Fitting a helical minibinder to a Bacillus PRC-barrel domain

An exposed hydrophobic patch poses a chemical problem: a binder must shield its greasy side chains from water while accommodating the charges around them. The target here, a PRC-barrel domain-containing protein from Bacillus, offered such a site, with two neighboring phenylalanines, an isoleucine, a methionine and a leucine among acidic and basic groups. All structures were computed, and every change in binding reflects a model's assessment of the interface rather than a measurement.

Target sequence: MRTFSLLKGLPVYDEVGKVQGHVCDLVISNEGSVMGLLMNRKTLFKKTCLVSLRDVVSFASKGITVRQIPKSSTMNHNKVYTLQHQRAIANKMIMNDYGEEMGLLDDVYFSEQVGTIVAYEISNGFFSDITDGKKTVHARKPPSLGGDTIEISPIMY

Starting binder: NLKKEIKEAFEKIYKVLKRKGVSPAALRFAKRQREEFDNKTYSKEELEKFLQRLKEKEKKYENSQ

Predicted complex (target, then binder):
């Protein structure tokens, strides 16, 4: 299980060990699962490309190894979300089943194998996050991402 | 005065968020955080942590686009 914070800035290697770029974001489907990673290309003018989770060979602490490096990755910005860039979901308000505000989305916990988002790291506010920490909320269903807020079904303990 | 420096740094960040067009809910949340800060008493250690984290955020915004 991974968060974007653990992946951000990590180098992306091909299978022979050559650095192809660095992780800059997550790509999230309309159905609320992680499809892959956005990578800043080392050899192109800040162009990003989608690295599908299916093409990832390993997630290591020092980098990510992929089976295939996309020559050109075309992403329809109207069909996907990112965590921090196009159609960003970070800093959106998280709402529970009762319509109550839970806080702003900071990060997601997802399965690196299938992309299922299993938990949300939620900000309680800038100052409270420093004194009391952020909260982690587990959910049993995919999030609803289509509105101004993110709707989740928390597993309350 | 640490509290004054923190307020100034937070206002800079708030203005950046407003320019970026974050949602009304996120802006209301930021205003509530400012109000909580104004109404609470913090240790010097806590104030130093706040300022350090705010300065880190400022650097990120200065280096972006």
């Amino acid at each position: 299980m991974r968060t974007f914070s653990l992946l951000k800035g990590l180098p992306v290697y091909d299978e022979v060990g050559k650095v192809q770029g660095h992780v800059c974001d997550l790509v999230i489907s309309n159905e609320g699962s992680v499809m892959g990673l956005l990578m800043n290309r080392k050899t192109l003018f800040k162009k990003t490309c989608l690295v599908s989770l299916r093409d990832v060979v390993s997630f290591a602490s020092k980098g990510i190894t992929v089976r295939q490096i996309p020559k050109s990755s075309t992403m329809n910005h109207n069909k996907v979300y990112t965590l921090q860039h196009q159609r960003a979901i970070a800093n959106k308000m998280i709402m529970n089943d009762y319509g109550e505000e839970m806080g702003l989305l900071d990060d997601v916990y997802f399965s690196e194998q299938v992309g299922t988002i299993v938990a949300y790291e939620i900000s309680n506010g800038f100052f409270s996050d420093i004194t009391d920490g952020k909260k982690t909320v587990h959910a049993r269903k995919p999030p609803s991402l289509g509105g101004d807020t993110i709707e989740i079904s928390p597993i309350m303990y | 005065n640490l509290k004054k420096e923190i307020k100034e740094a937070f206002e800079k960040i708030y203005k950046v968020l407003k320019r970026k067009g974050v949602s009304p809910a996120a802006l209301r949340f930021a205003k509530r955080q400012r109000e909580e800060f104004d109404n609470k008493t913090y240790s010097k250690e806590e104030l130093e942590k706040f300022l350090q984290r705010l300065k880190e955020k400022e650097k990120k915004y200065e280096n972006s686009q």

The binder had three helices and 65 residues; every residue numbered above 65 belongs to the target. Initially, binder helix 2 lay against target Met93, Leu104 and Glu101, while helix 3 covered Phe126, Phe127, Ile130 and Thr131 on a target helix. Each step modified the incumbent, the best design so far, and its swaps were carried forward only if it ranked higher.

1. Lys7 to Leu, Lys31 to Gln, Phe50 to Thr and Arg53 to Tyr together ranked far lower. Neither lysine had steadily touched the target, but on helix 3, Phe50 had covered target Phe127, Ile130 and Thr131, and Arg53 had rested on Phe126 and Ile130. The variant had no reliable placement, leaving the cause unresolved.

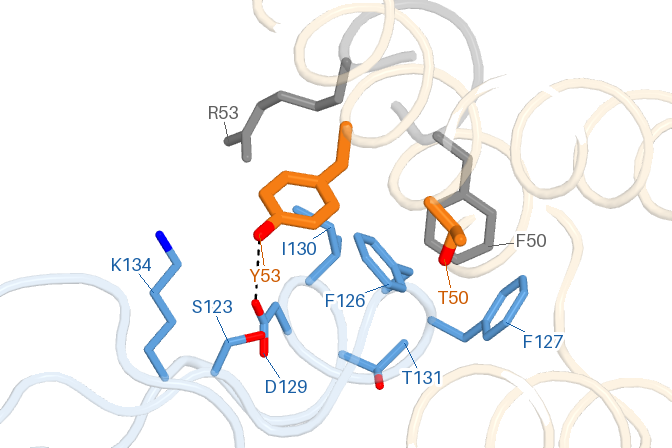
Arg53 to Tyr and Phe50 to Thr near Phe126, Phe127 and Ile130, with old side chains gray, new ones orange and target residues blue. In every panel, a dashed line is a polar contact in that particular model; only those that persist from model to model count as bonds in the text.

2. Arg28 to Lys, Phe37 to Tyr, Glu46 to Asp and Leu54 to Phe were computed to be strongly unfavorable. The original residues had met target Glu101 (by a salt bridge), Phe127, Thr131 and Phe126, respectively. Each swap kept its chemical class, yet the docking became uncertain, perhaps because reach and shape also mattered.

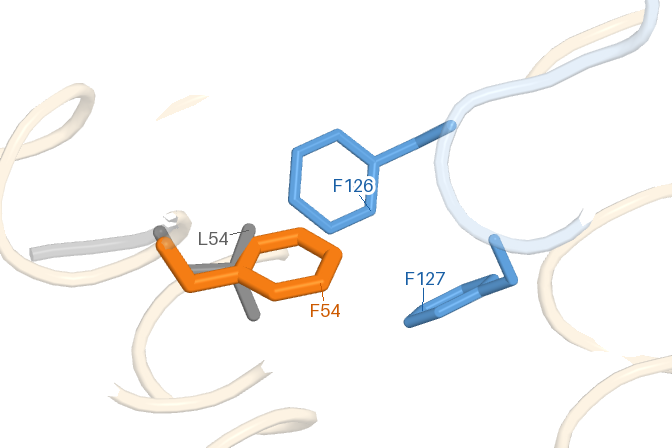
Leu54 to Phe, overlaid on the earlier pose, beside target Phe126 and Phe127.

3. With Phe37 to Glu, Tyr42 to Leu and Lys57 to Val, predicted binding was greatly reduced. Phe37 on helix 2 had leaned on target Phe127, the loop residue Tyr42 had grazed it, and Lys57 had lain against Phe126. No clear binding mode remained; a carboxylate is plausibly a poor cover for an aromatic face.

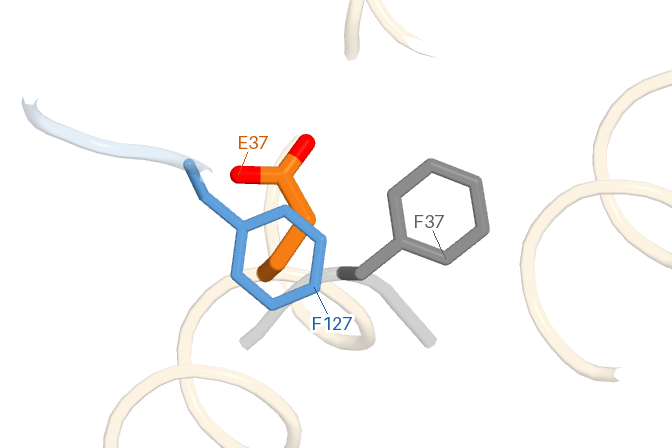
Phe37 to Glu beside target Phe127.

4. Glu36 to Leu, Phe50 to Trp, Arg53 to Pro and Leu54 to Gln ranked far lower, without a trustworthy complex. The last three positions had covered the target's Phe126 to Thr131 patch, whereas Glu36 only brushed Ser128. Proline may have disrupted helix 3, and glutamine put a polar group where leucine had met Phe126.

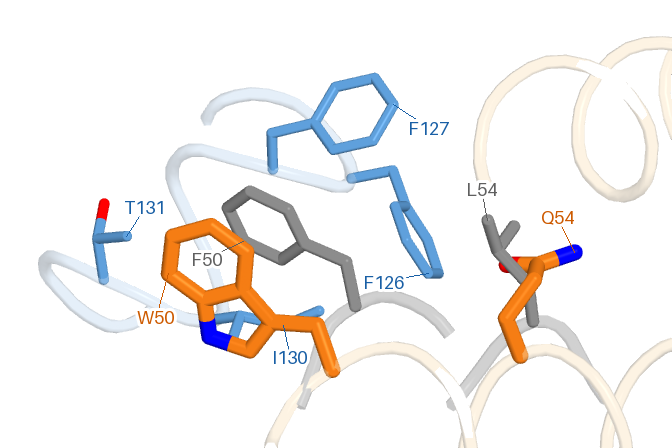
Phe50 to Trp and Leu54 to Gln, overlaid on the earlier pose, near target Phe126, Phe127 and Ile130.

5. Phe10 to Trp, Phe29 to Ser and Arg53 to Trp were predicted to be very harmful. Phe10 had reached target Phe127 from helix 1, and Phe29 on helix 2 had spanned Met93, Gly103, Leu104, Asn124 and Gly125. Serine could hardly fill that space, though either tryptophan might also explain the uncertain docking.

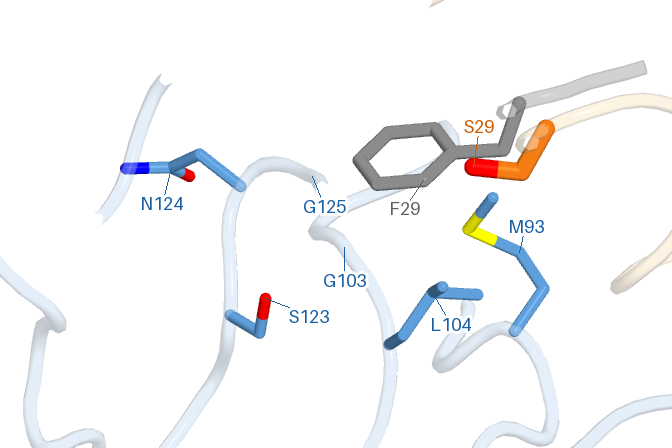
Phe29 to Ser near target Met93, Leu104, Asn124 and Gly125.

6. Arg53 to Asn, alone, ranked lower. Arginine had lain across target Phe126 and Ile130, and the variant could not be placed with confidence. Arginine's long chain supplies packing surface as well as charge, and short, polar asparagine probably supplied too little.

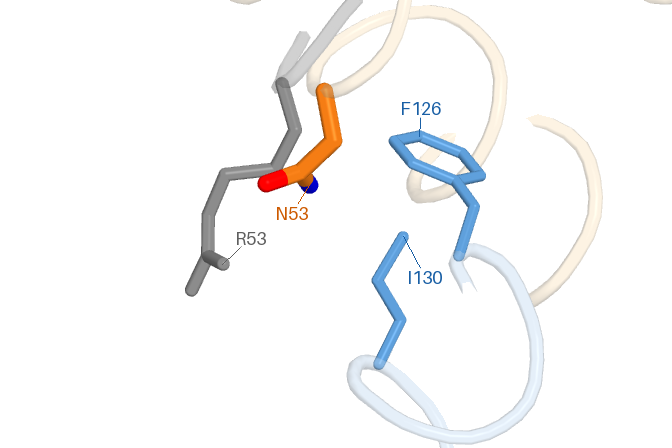
Arg53 to Asn beside target Phe126 and Ile130.

7. Phe10 to Pro, Glu36 to Arg, Phe50 to Tyr and Arg53 to Ala were computed to be highly unfavorable, with no dependable pose. Proline threatened helix 1 and removed a ring that had met target Phe127. Alanine gave up most of the side chain covering Phe126 and Ile130, so several causes were plausible.

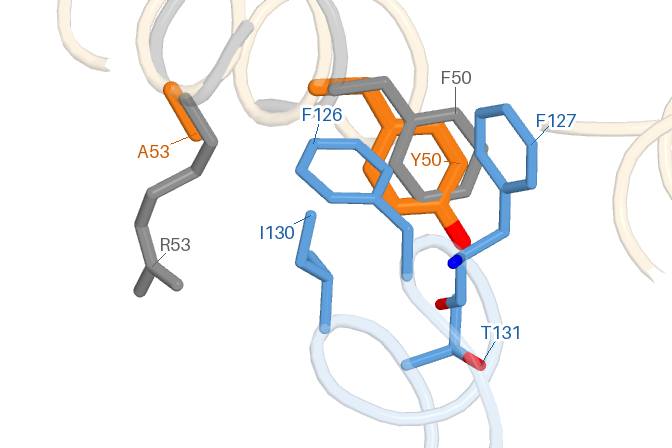
Phe50 to Tyr and Arg53 to Ala, overlaid on the earlier pose, near target Phe126, Phe127 and Ile130.

8. After Ala25 to Leu, Lys49 to Leu, Phe50 to Ile and Lys60 to Glu, the binder was predicted to bind much more weakly. Ala25 had touched target Met93, Lys49 and Phe50 had shared Ile130, and Lys60 had lacked a steady partner. Despite the added aliphatic side chains, no convincing complex emerged.

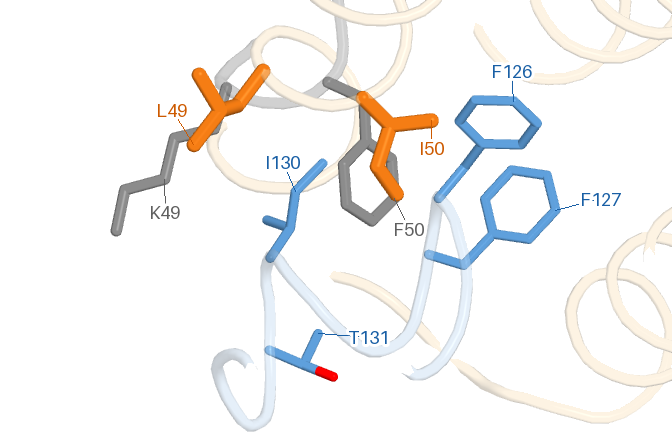
Phe50 to Ile and Lys49 to Leu near target Phe127, Ile130 and Thr131.

9. Ala26 to Leu was predicted to be harmful. From helix 2, alanine had only skimmed target Asn91 and Leu104. The leucine variant's placement was uncertain, possibly because its side chain was too long for the gap.

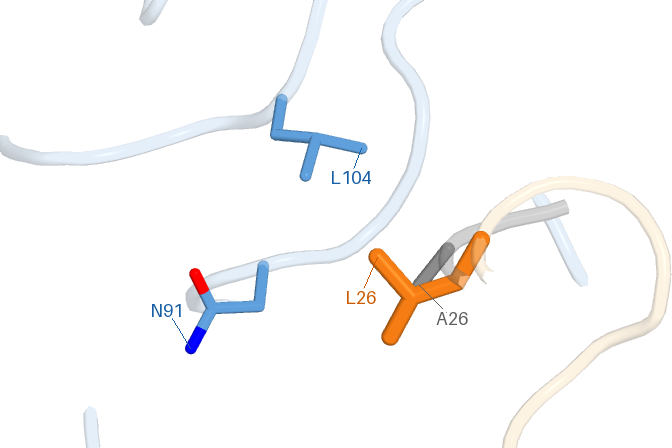
Ala26 to Leu beside target Asn91 and Leu104.

10. Ala26 to Val improved predicted binding and became the incumbent. Valine turned a glancing touch into real packing against target Leu104. Together with the leucine result, this suggested a small hydrophobic space that rewarded modest extra bulk.

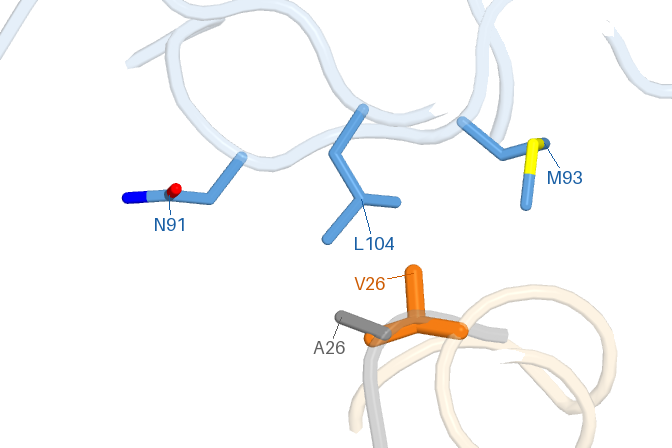
Ala26 to Val near target Asn91, Met93 and Leu104.

11. Ala25 to Phe, Glu46 to Phe and Arg53 to Tyr ranked higher and were kept. Phe25 reached beyond target Met93 to Glu101 and Thr149, while Phe46 exchanged Thr131 for Phe127 and Ile130. Tyr53 still covered Phe126 and Ile130 and added a hydrogen bond to Asp129. The binder shifted: its Phe10 and Phe29 gained Phe126 and its Glu36 gained Phe127, while helix 1 left Phe127 and the Arg28 salt bridge broke. Broader aromatic coverage probably helped, but the three swaps shared the credit.

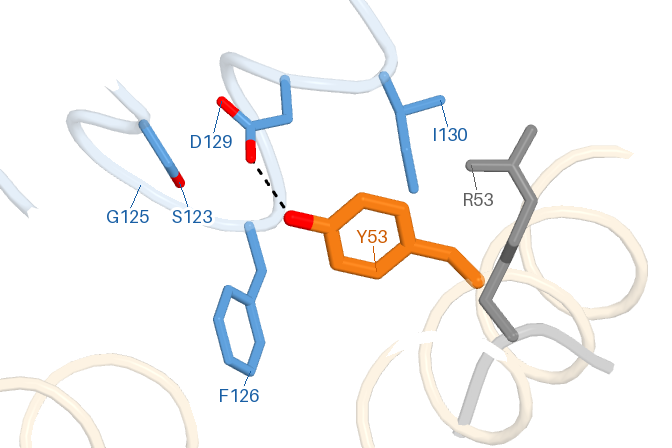
Arg53 to Tyr near target Phe126, Asp129 and Ile130.

12. Lys60 to Glu and Ser64 to Leu were computed to be favorable and were carried forward. Late in helix 3, Lys60 had by now formed a salt bridge with target Asp106 while sitting near the like-charged Lys134. Glu60 hydrogen-bonded to Asn91 but approached the like-charged Asp106. In the tail, Leu64 only grazed Ala90 and Asn91, much as serine had. These mixed changes did not clearly explain the gain.

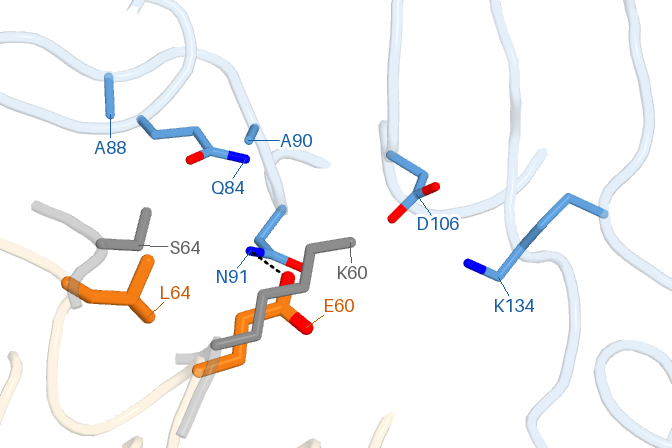
Lys60 to Glu and Ser64 to Leu near target Ala90, Asn91, Asp106 and Lys134.

13. Phe46 to Glu, Phe50 to Ile, Tyr61 to Phe and Gln65 to Asn ranked lower. Position 46 fell back from target Phe127 and Ile130 to Thr131, and position 50 lost Phe126. Phe61 gained Phe126, and Asn65 hydrogen-bonded to the His85 backbone, but these apparently did not offset the thinner cover from helix 3.

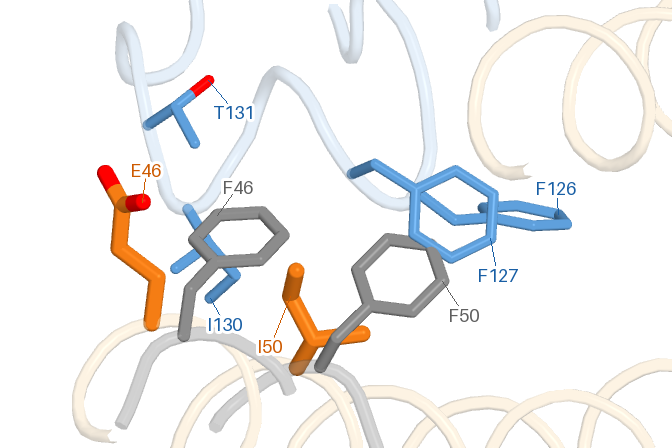
Phe50 to Ile and Phe46 to Glu near target Phe126, Phe127, Ile130 and Thr131.

14. Predicted binding was sharply reduced by Phe25 to Leu, Phe29 to Thr, Tyr42 to Met and Phe46 to Val. Thr29 retained only target Leu104 from the ring's broad footprint, Leu25 traded Thr149 for Glu101, and Val46 left Phe127 and Ile130. Met42 stayed on Phe127. The binder shifted and Val26 lost Leu104; a restored Arg28 salt bridge seemingly could not replace so much packing.

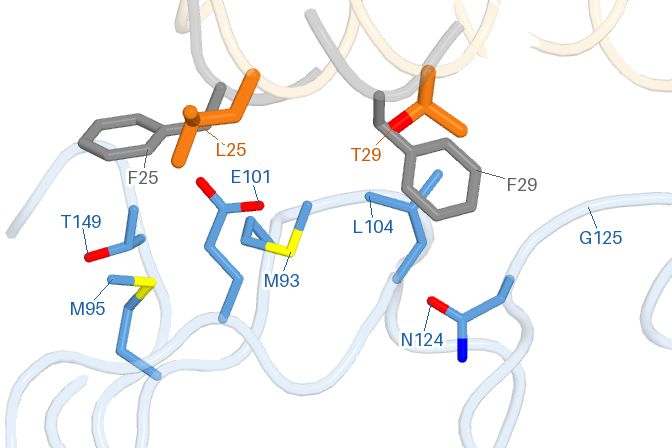
Phe29 to Thr and Phe25 to Leu near target Met93, Leu104 and Thr149.

15. Phe25 to Met and Glu36 to Leu, both on helix 2, were predicted to be very harmful. Methionine kept target Met93 and Thr149, but Leu36 scarcely reached Phe127, where glutamate had packed. Binder Arg32 lost its salt bridge to Glu101, and Lys57 left Phe126. These modest changes only partly explained so large a fall.

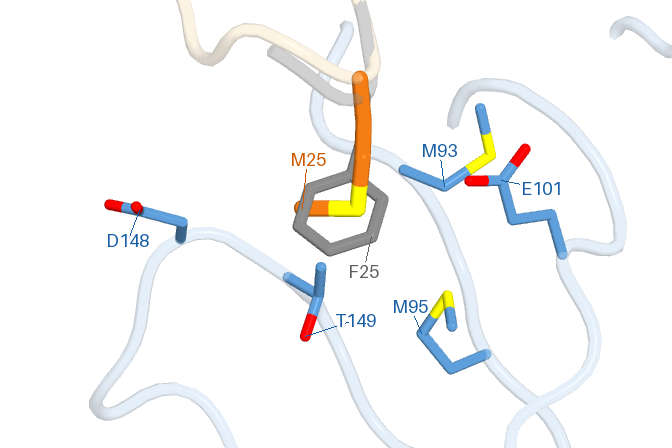
Phe25 to Met near target Met93 and Thr149.

16. Arg28 to Met, Phe29 to Tyr, Phe37 to Leu and Lys49 to Arg ranked far lower, with no credible pose. Arg28 and Lys49 had made only marginal contacts, so suspicion fell on the rings. A hydroxyl at 29 may have fitted poorly among target Met93, Leu104 and Asn124, and leucine at 37 offered Phe127 less surface.

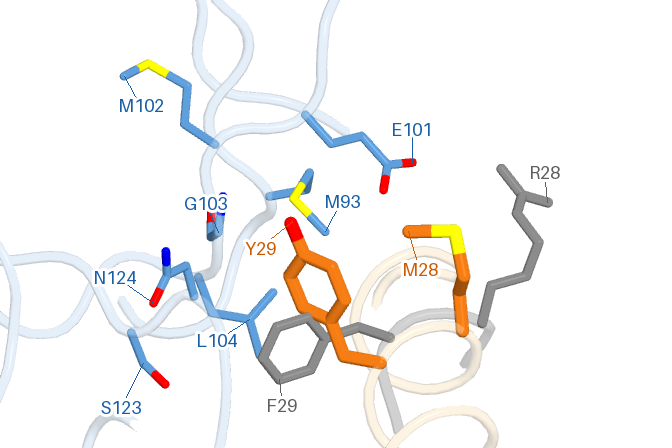
Phe29 to Tyr and Arg28 to Met, overlaid on the earlier pose, near target Met93, Glu101 and Leu104.

17. With Tyr42 to Phe, Phe50 to Ile, Tyr53 to Arg and Gln65 to Asn, the binder was predicted to bind far more weakly. Arg53 formed a salt bridge with target Asp129 but lost Ile130 and sat near the positive Lys134. Ile50 kept only Phe127, Phe42 stayed on that ring, and Asn65 bonded to the His85 backbone. Binder Val26 also lost Leu104, so reduced packing may have outweighed the new polar bonds.

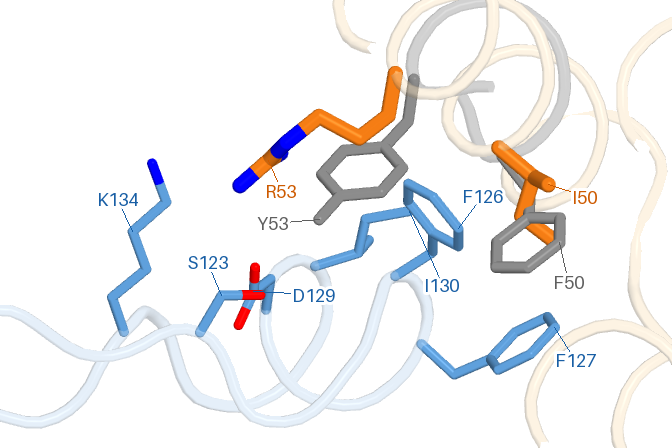
Tyr53 to Arg and Phe50 to Ile near target Phe126, Asp129, Ile130 and Lys134.

18. Ala30 to Val, Tyr42 to Met, Lys49 to Ala and Phe50 to Thr were predicted to be helpful, giving a new incumbent. Val30 brushed target Phe126, Met42 held Phe127, and Ala49 remained marginal at Ile130. Thr50 kept only Phe127, while binder Phe46 extended to Thr131. The contacts did not readily explain the gain. The same threonine had ranked poorly among the swaps of step 1; perhaps Phe46 now made a ring at 50 dispensable.

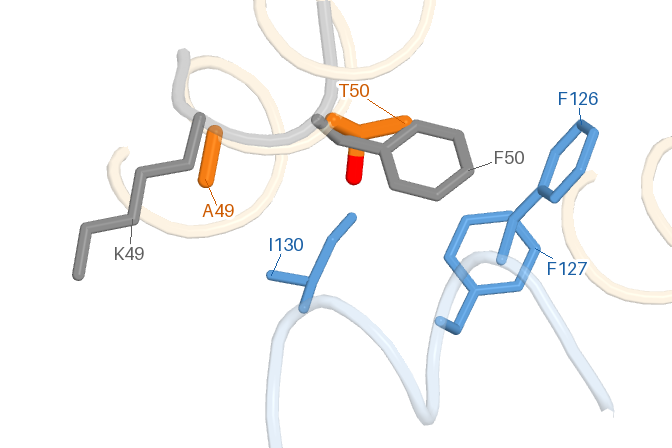
Phe50 to Thr and Lys49 to Ala near target Phe126, Phe127 and Ile130.

19. Phe25 to His, Phe29 to Asn, Tyr53 to Asp and Gln65 to Ser were computed to be strongly unfavorable, and the docking became unreliable. Three rings that had covered target Met93, Leu104, Phe126 and Ile130 gave way to more polar groups, and terminal Gln65, which had touched His85, was shortened. Asp53 might also have repelled Asp129.

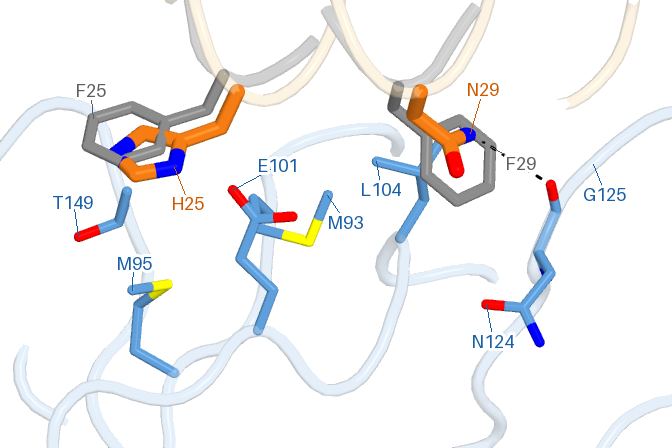
Phe29 to Asn and Phe25 to His near target Met93, Leu104 and Thr149.

The best design was the incumbent from step 18, combining the swaps of steps 10, 11, 12 and 18. It ranked far higher than the start, with a confidently predicted interface.

Final binder: NLKKEIKEAFEKIYKVLKRKGVSPFVLRFVKRQREEFDNKTMSKEFLEATLQYLKEKEKEYENLQ

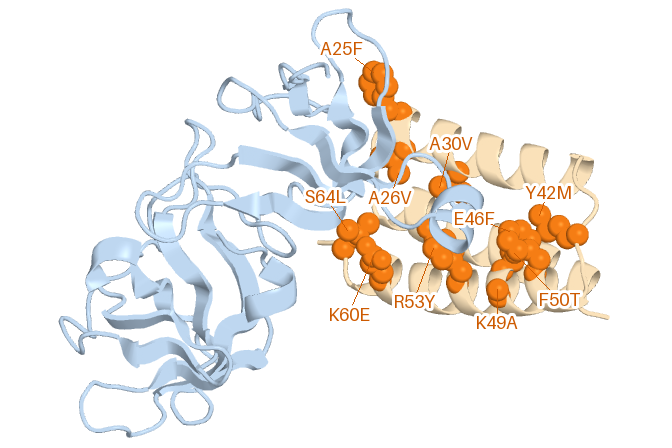
The final complex, with the target pale blue, the binder pale orange and side chains differing from the start as orange spheres.

The predictions favored hydrophobic cover over two target patches. Around Met93 and Leu104, they favored phenylalanines at binder positions 25 and 29 and a compact valine at 26, with Arg28 and Arg32 pairing with Glu101 at the rim. Around Phe126, Phe127 and Ile130, they favored Phe46 and Tyr53, which combined packing with a hydrogen bond to Asp129, supported by Phe10, Glu36, Phe37, Met42 and Leu54. Position 50 could be small in that setting.

They argued against leucine at 26, short polar residues at 29 or 53, prolines within helices, and trading packing for salt bridges. Only positions 26 and 53 were varied alone, so the other preferences remain inferences from grouped swaps.